# Editing an antibody Fv against TnpB

The target is the IS66 family insertion sequence element accessory protein TnpB, from bacteria.

Target sequence: MFNFSSSLRIYLCVDPTDMRKAFNGLYAIAKHQLDLNPMDGSLFLFANRRRDRVKLLYWDGTGFWVLAMRLEKGTFWWPGRTEANHTKWS

Starting Fv, numbered sequentially along each chain: VH: EVQLQQSGTVLARPGASVKMSCEASGYTSILAYAHWVKQRPGQGLEWIGAIFVVTGTTSYIQKFKGKAKLTAVTSTTSVYMELSSLTNEDSAVYYCTLGGLTGTIDYWGQGTLVTVSA VL: EIVLTQSPVTLSVTPGDSVSLSCRASRDISDDLHWFQQTSHESPRLLIKYVDTLESGIPSRFSGSGSGTDFTLSINSVETEDFGMYFCQQNRDMTATFGGGTKLEIK

In silico complex, binder last:
């Protein structure tokens, strides 16, 4: 379904995200909290505090996609602020 | 078919540094952690650390902080480990492994043998 | 650091025997426990994820159980290709550790 290029920029939001947020909520985090452009084709990753749910925000040139995943076992490995200074990179 | 191809055998002197490589092919996701695992002859497995390939974020077991340094090049799906201040205790096979965002170890490379001799 | 203690260190059996291998964690790791097999001269391979989920291609004679701190790998009717090393592994808290391993050898 998605054709991500090898030059895709990926941003990971280090702070926990309320998983009830969807298109507008995640857009606002990317735009205002991360100070990034949600519509430049970058992929934005968000996880809840328990790290058992993730949402991805992606602009494909026409619209936004929000992809959601719930783990049935285990948790996502998610960096903390003290472990990373590259929450905005690719 | 996922394959992890590691660089060849290394012969090194005590005190030197070595950098080894691992190249992934056939893996369809760029959202991956690469893990490195040490095994001395006749011994068990020791997890060294992992790198989130896309961001370069690393995690290490305490024993290997300052000993091992992991790096990644996302455009080529390659990961590297550098071992510094080599001693005889660093003589081992080092495996490159790959897994997803949950930090599991799903695929294994063939291993790189490092021999440190005076 | 979470320590995994495997027992026994060595288990000598005859093909056709059924065996259980133990892995104990130094603290609660919920179901974040995985099992690997290593035969001679080979890289390890993943057998079981998350206590009891067999990886594709792994024979059904392998099974896992447990939770929290006590975990078991069971092999029903050991076959000759099963002899080798077995490692448990946990991946809680953004790090991982392996147990010391159990050697399954022919009696």
């Amino acid at each position: 379904m998605f054709n991500f290029s090898s030059s895709l920029r990926i941003y990971l939001c280090v702070d926990p995200t309320d998983m009830r947020k969807a298109f507008n909520g995640l857009y606002a985090i990317a735009k205002h909290q991360l100070d990034l452009n949600p519509m430049d084709g970058s992929l934005f990753l968000f996880a809840n505090r328990r790290r058992d749910r993730v949402k991805l925000l992606y602009w494909d040139g026409t619209g936004f996609w929000v992809l959601a995943m719930r783990l049935e076992k285990g948790t996502f490995w998610w960096p903390g602020r003290t472990e990373a200074n590259h929450t905005k990179w690719s | 078919e996922v394959q992890l191809q590691q660089s060849g055998t290394v012969l090194a002197r005590p005190g030197a540094s070595v950098k080894m490589s691992c190249e992934a092919s056939g893996y369809t996701s760029i959202l991956a952690y690469a893990h490195w695992v040490k095994q001395r002859p006749g011994q068990g497995l020791e997890w060294i650390g992992a790198i989130f390939v896309v961001t370069g974020t690393t995690s290490y077991i305490q024993k290997f902080k300052g000993k091992a340094k992991l790096t990644a090049v996302t455009s080529t799906t390659s990961v590297y480990m550098e071992l510094s201040s080599l001693t005889n205790e660093d003589s081992a096979v080092y495996y490159c492994t790959l897994g997803g965002l949950t930090g599991t170890i799903d695929y294994w490379g063939q291993g790189t043998l490092v021999t440190v001799s005076a | 650091e979470i320590v995994l203690t495997q027992s026994p260190v060595t288990l000598s059996v005859t093909p056709g025997d059924s065996v259980s291998l133990s892995c104990r964690a130094s603290r609660d790791i919920s179901d974040d426990l995985h099992w690997f097999q290593q035969t001679s001269h080979e890289s390890p391979r993943l057998l079981i994820k998350y206590v009891d989920t067999l990886e594709s291609g792994i024979p059904s004679r392998f099974s896992g159980s447990g939770s929290g701190t006590d975990f078991t790998l069971s092999i029903n009717s050991v076959e000759t290709e099963d002899f080798g090393m077995y490692f448990c592994q946990q991946n809680r808290d953004m790090t991982a550790t392996f147990g010391g391993g159990t050697k399954l050898e022919i009696k």

All structures and outcomes here are computed predictions, and none has been checked by experiment.

## Around the target's Trp77 and Lys73

Q: What happens with histidine in place of VH Tyr33 and leucine in place of VH Gly103? The tyrosine packs against the target's Trp77 and hydrogen-bonds to its backbone, while the glycine grazes the same residue.

A: Binding is predicted to weaken greatly relative to the starting design, and no reliable pose emerges. Histidine may fall short of the hydrogen bond, or leucine may crowd the tryptophan, but the paired edits cannot be judged separately.

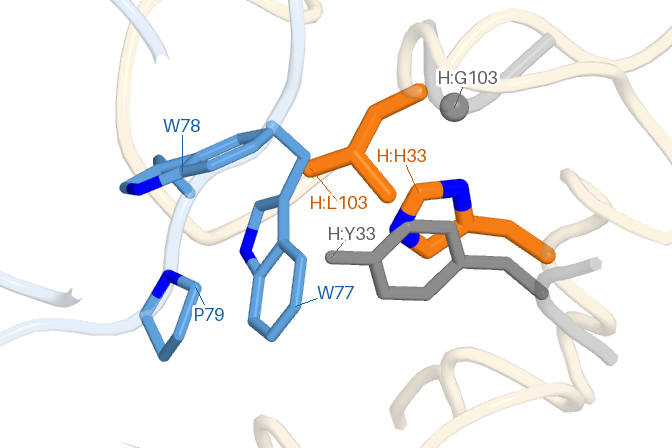
Histidine in place of VH Tyr33 and leucine in place of VH Gly103 by the target's Trp77, Trp78 and Pro79, with old side chains gray, new ones orange and target residues blue. Here and below, any dashes link polar atoms that lie close in one sampled model; the text goes by what most predictions agree on, which may be fewer bonds.

Q: VL Tyr50 lies against the target's Lys73 and Gly74, and its backbone hydrogen-bonds to Lys73. What does lysine do in its place?

A: This mutant is predicted to weaken binding. The new lysine only brushes the target's Lys73, Gly74 and Thr75, and VH Thr55 loses contact with the target's Trp89. A flexible, positive side chain is probably a poor substitute for a flat ring beside another lysine.

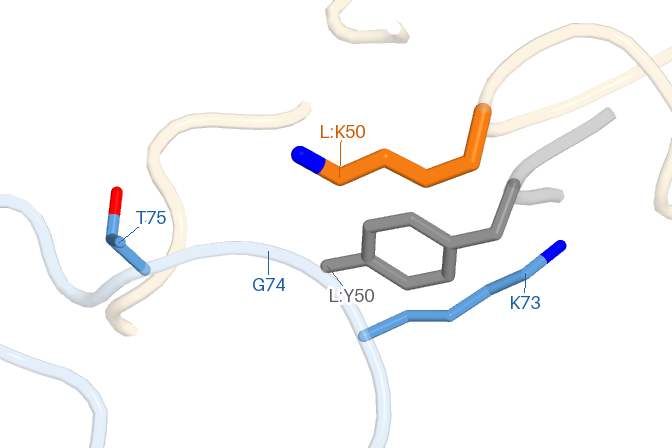
Lysine in place of VL Tyr50, with the target's Lys73, Gly74 and Thr75.

Q: What about tryptophan in place of both VH Leu101 and VH Thr102? These CDR-H3 residues rest on the target's Phe76 and Leu71, respectively, and both make backbone hydrogen bonds with its Trp77.

A: Predicted binding stays about the same. The backbone bonds survive, and the rings add contacts, including the target's Leu45, Leu56, Met69 and Trp78. However, VH Ile30 and VH Leu31 lose their packing on the target's Ile10 and Leu45, so the gains and losses may cancel.

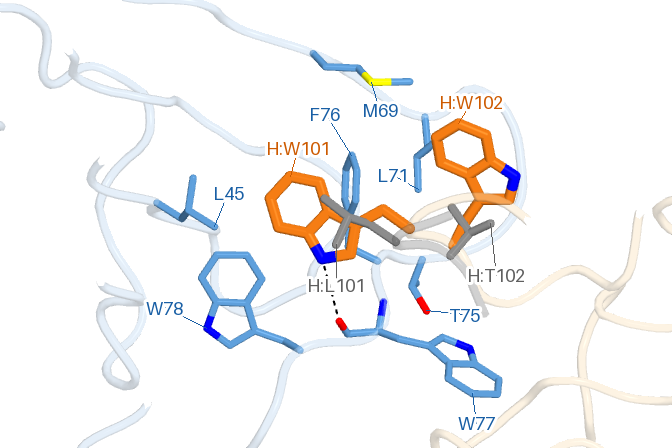
Tryptophans in place of VH Leu101 and VH Thr102, with target residues including Leu45, Met69, Leu71, Phe76 and Trp77.

Q: VL Ala96, in CDR-L3, makes only glancing contact with the target's Trp77. How does tyrosine fare there?

A: The edit is predicted to weaken binding sharply, leaving no dependable model of the complex. A likely explanation is that the ring needs space occupied by the target's tryptophan or the binder residues around it.

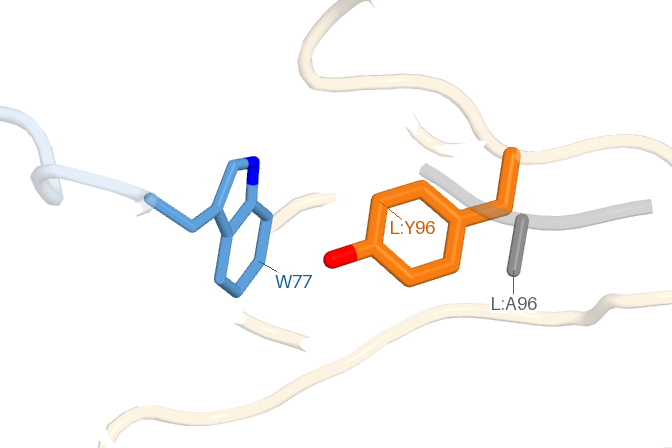
Tyrosine in place of VL Ala96, with the target's Trp77.

Q: Does it matter if glutamine stands in place of VL Asp31, which lightly touches the target's Lys73 and Gly74?

A: Little changes in predicted binding. The glutamine has no lasting contact with the target, and VH Thr55 slips off the target's Trp89. The aspartate's charge seems to contribute little, despite the nearby lysine.

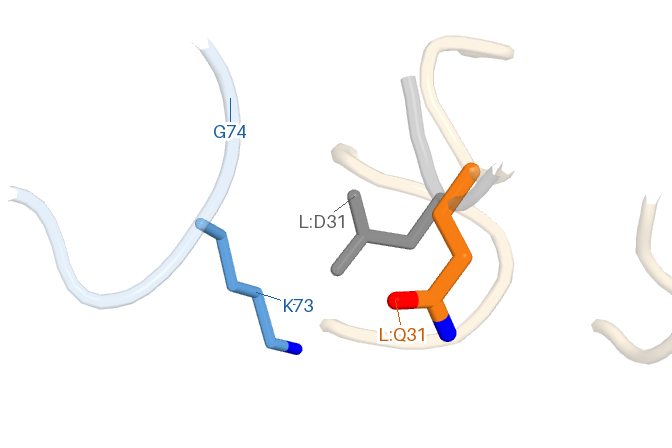
Glutamine in place of VL Asp31, with the target's Lys73 and Gly74.

Q: What does arginine do in place of VL Ala96, at the edge of the target's Trp77?

A: A large weakening of binding is predicted, again without a trustworthy pose. Arginine and tyrosine differ in chemistry but are both far bigger than alanine, which suggests that space is the constraint.

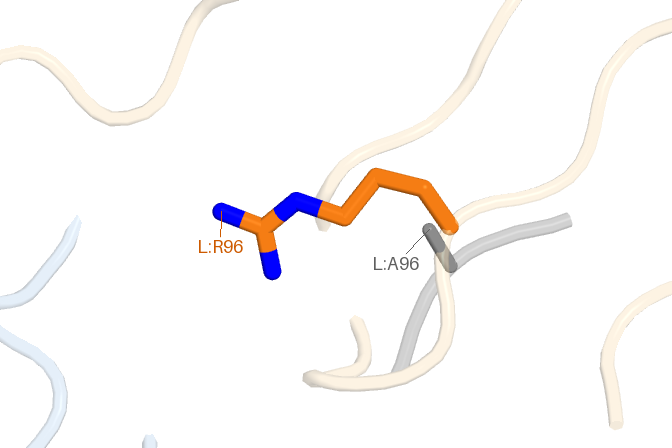
Arginine in place of VL Ala96, with no target residue close enough to be drawn.

## The CDR-H2 tip

Q: VH Gly56 has no consistent contact with the target. What follows from leucine in its place?

A: Binding is predicted to be essentially unchanged. The leucine finds no stable partner either, and a hydrophobic side chain presumably offers little unless it is buried.

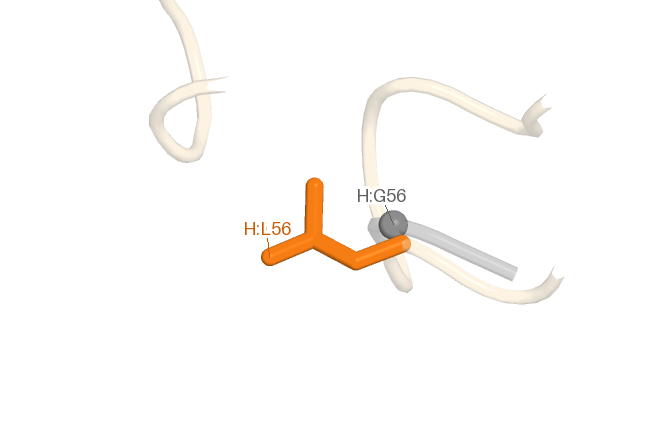
Leucine in place of VH Gly56, with no target residue near enough to show.

Q: And with aspartate in place of the same non-contacting VH Gly56?

A: The prediction again shows no real difference in binding. Aspartate also stays clear of the target. Tolerance of both a greasy and a charged residue suggests that this position lies outside the interface.

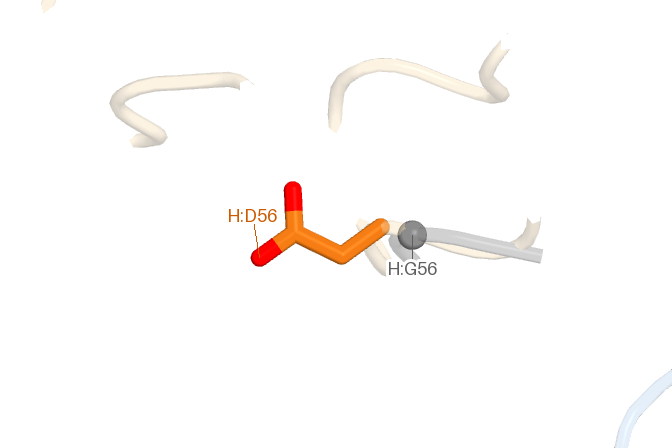
Aspartate in place of VH Gly56, with no target residue within drawing range.

## The Trp77 pocket and the Ile10 patch

Q: VH Tyr33 and VL Asn91 each pack on the target's Trp77 and form a hydrogen bond with it. What if tryptophan takes the place of both?

A: Together the edits are predicted to weaken binding severely, and the complex cannot be modelled with confidence. Two bulky rings may overfill the pocket, though either edit could be responsible.

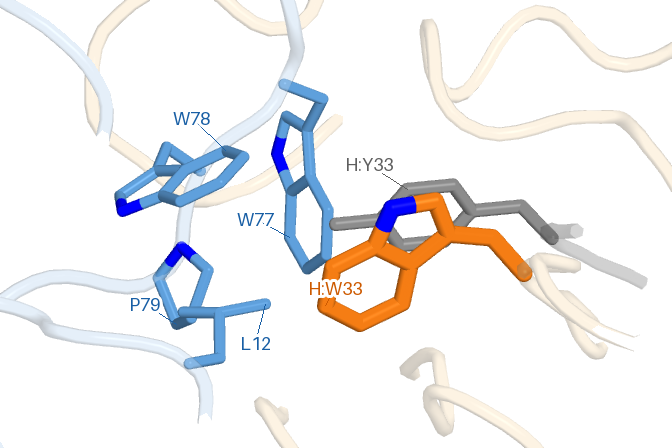
Tryptophan in place of VH Tyr33, with the target's Leu12, Trp77, Trp78 and Pro79.

Q: How does tryptophan do in place of VH Val54, which sits against the target's Ile10 and Trp89?

A: Predicted binding weakens. The ring keeps the target's Ile10 and reaches its Ser6 but no longer packs on its Trp89, while VH Thr57 picks up the target's Glu83. Exchanging an aromatic partner for a small polar one is probably a poor trade.

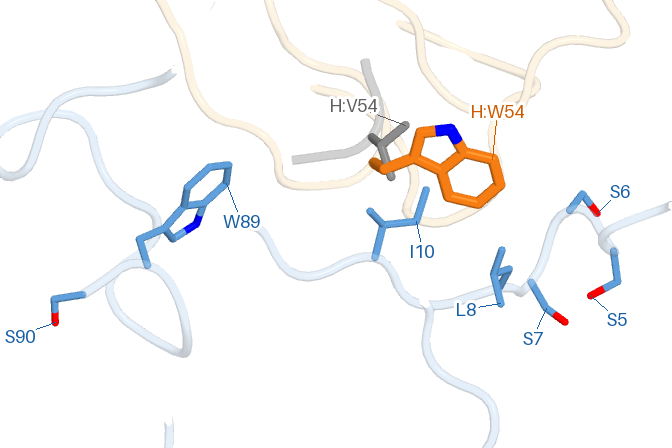
Tryptophan in place of VH Val54, with target residues including Ser6, Ile10 and Trp89.

Q: What comes of lysine in place of VH Leu31 together with methionine in place of VH Tyr33? The leucine touches the target's Leu45, and the tyrosine holds its Trp77 by packing and a hydrogen bond.

A: This pair is predicted to weaken binding drastically, with no credible pose. Lysine brings charge to a hydrophobic patch, and methionine lacks the tyrosine's ring and hydroxyl. Every mutant lacking VH Tyr33 fares badly, which hints at its importance, but each carries a second edit.

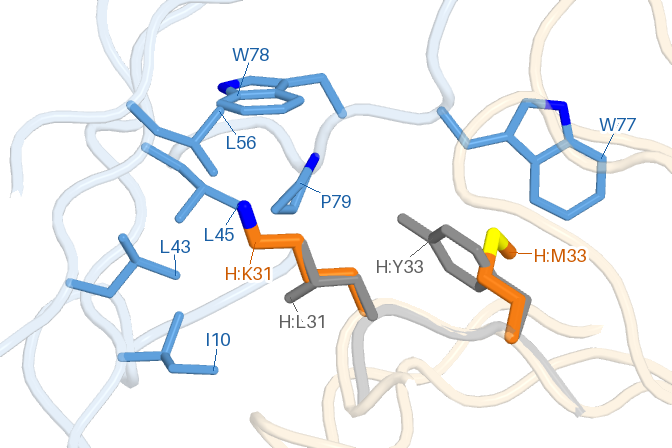
Lysine in place of VH Leu31 and methionine in place of VH Tyr33, laid onto the earlier design's pose, with target residues including Leu45 and Trp77.

## Beside the target's Pro79 and Gly74

Q: VH Thr57 rests on the target's Pro79. What is the effect of tryptophan in its place?

A: The edit is predicted to strengthen binding, so this mutant replaces the starting design as the best design so far. The tryptophan also packs on the target's Pro79, and VH Thr102 gains contact with the target's Thr75. Aromatic rings often stack well on proline, which may explain the benefit.

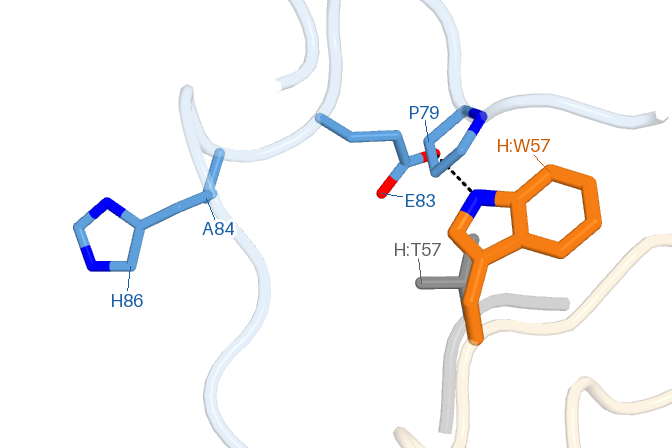
Tryptophan in place of VH Thr57, with the target's Pro79, Glu83, Ala84 and His86.

Q: With VH Trp57 carried forward, what does lysine do in place of VL Tyr50, which still packs on the target's Lys73 and Gly74?

A: Against the best design so far, it is predicted to weaken binding. The lysine touches the target's Lys73 and makes a backbone hydrogen bond to it, and VL Asp31 also packs there. But packing on the target's Gly74 is lost, and VH Thr102 leaves the target's Thr75. Both lysine mutants give up close contact with that glycine, suggesting that the flat ring matters.

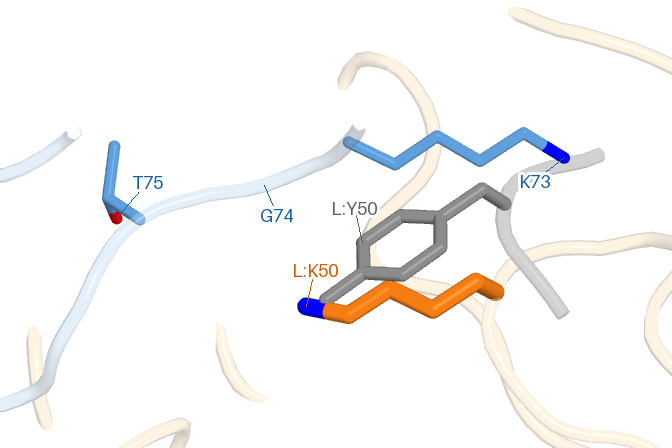
Lysine in place of VL Tyr50, shown with the target's Lys73, Gly74 and Thr75.

## Near the target's Trp89 and N-terminus

Q: In the best design so far, VH Thr55 contacts the target's Thr87 and Trp89. What happens with leucine in its place?

A: Binding is predicted to strengthen, and the edit joins VH Trp57 in the best design so far. Leucine keeps the target's Trp89 and trades its Thr87 for the strand residues Ile10 and Leu12. A longer, nonpolar side chain probably fills this hydrophobic patch more completely.

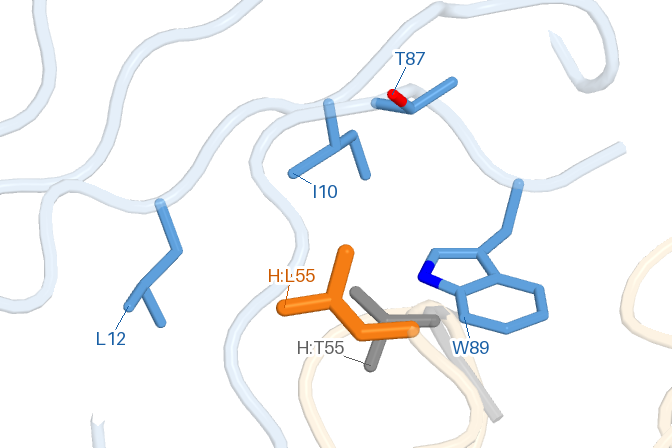
Leucine in place of VH Thr55, with the target's Ile10, Leu12, Thr87 and Trp89.

Q: VH Ile30 and VH Val54 both pack on the target's Ile10. What about arginine in place of the first and alanine in place of the second?

A: The pair is predicted to strengthen binding, and both edits are kept. Arginine hydrogen-bonds to the backbone of the target's Ser6 and Leu8, while alanine only skims its Ile10 and Trp89. The new bonds may anchor the target's N-terminal loop, and alanine may ease crowding, but neither edit is tried alone.

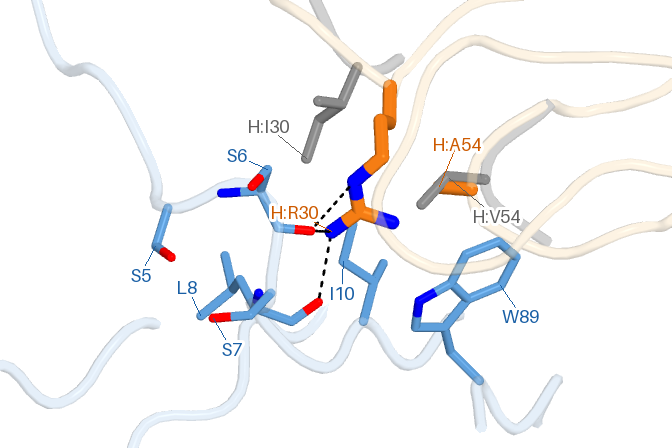
Arginine in place of VH Ile30 and alanine in place of VH Val54, with target residues including Ser6, Leu8, Ile10 and Trp89.

## What the target wants from a binder

The best design overall carries VH Arg30, Ala54, Leu55 and Trp57. It has a confidently modelled interface and is predicted to bind far more strongly than the starting design.

Final sequence: VH: EVQLQQSGTVLARPGASVKMSCEASGYTSRLAYAHWVKQRPGQGLEWIGAIFVALGWTSYIQKFKGKAKLTAVTSTTSVYMELSSLTNEDSAVYYCTLGGLTGTIDYWGQGTLVTVSA VL: EIVLTQSPVTLSVTPGDSVSLSCRASRDISDDLHWFQQTSHESPRLLIKYVDTLESGIPSRFSGSGSGTDFTLSINSVETEDFGMYFCQQNRDMTATFGGGTKLEIK

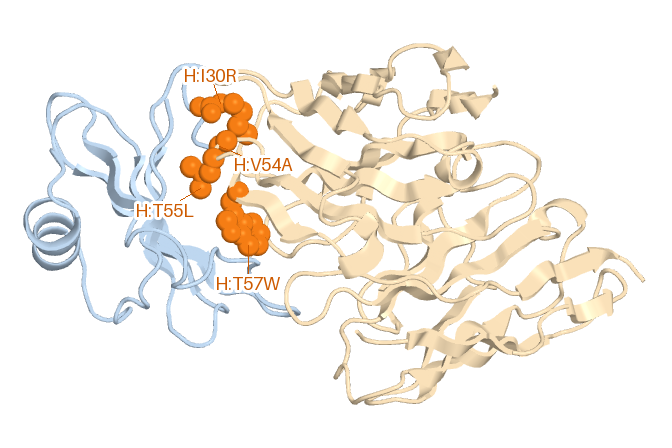
The whole final complex, with the target pale blue, the binder pale orange and side chains that differ from the start as orange spheres.

The predictions favor preserving the pocket around the target's Trp77. VH Tyr33, His35 and Trp47 line it with VL Asn91 and Met94, and the backbone of VH Leu101 and Thr102 adds hydrogen bonds. They also favor a small residue at VL position 96 and tyrosine over lysine at VL position 50, near the salt bridge between VL Asp52 and the target's Lys73.

The predicted gains come from outside that pocket: an aromatic ring at VH position 57 against the target's Pro79, and an aliphatic side chain at VH position 55 against its Ile10, Leu12 and Trp89. A long hydrogen-bond donor at VH position 30 is favored together with a small residue at VH position 54.

The changes to avoid, on these predictions, are added bulk at VL position 96 or VH position 54 and, less certainly, replacement of VH Tyr33. Enlarging VH positions 101 and 102 together, or editing VH Gly56 or VL Asp31, brings no predicted benefit with the residues tried.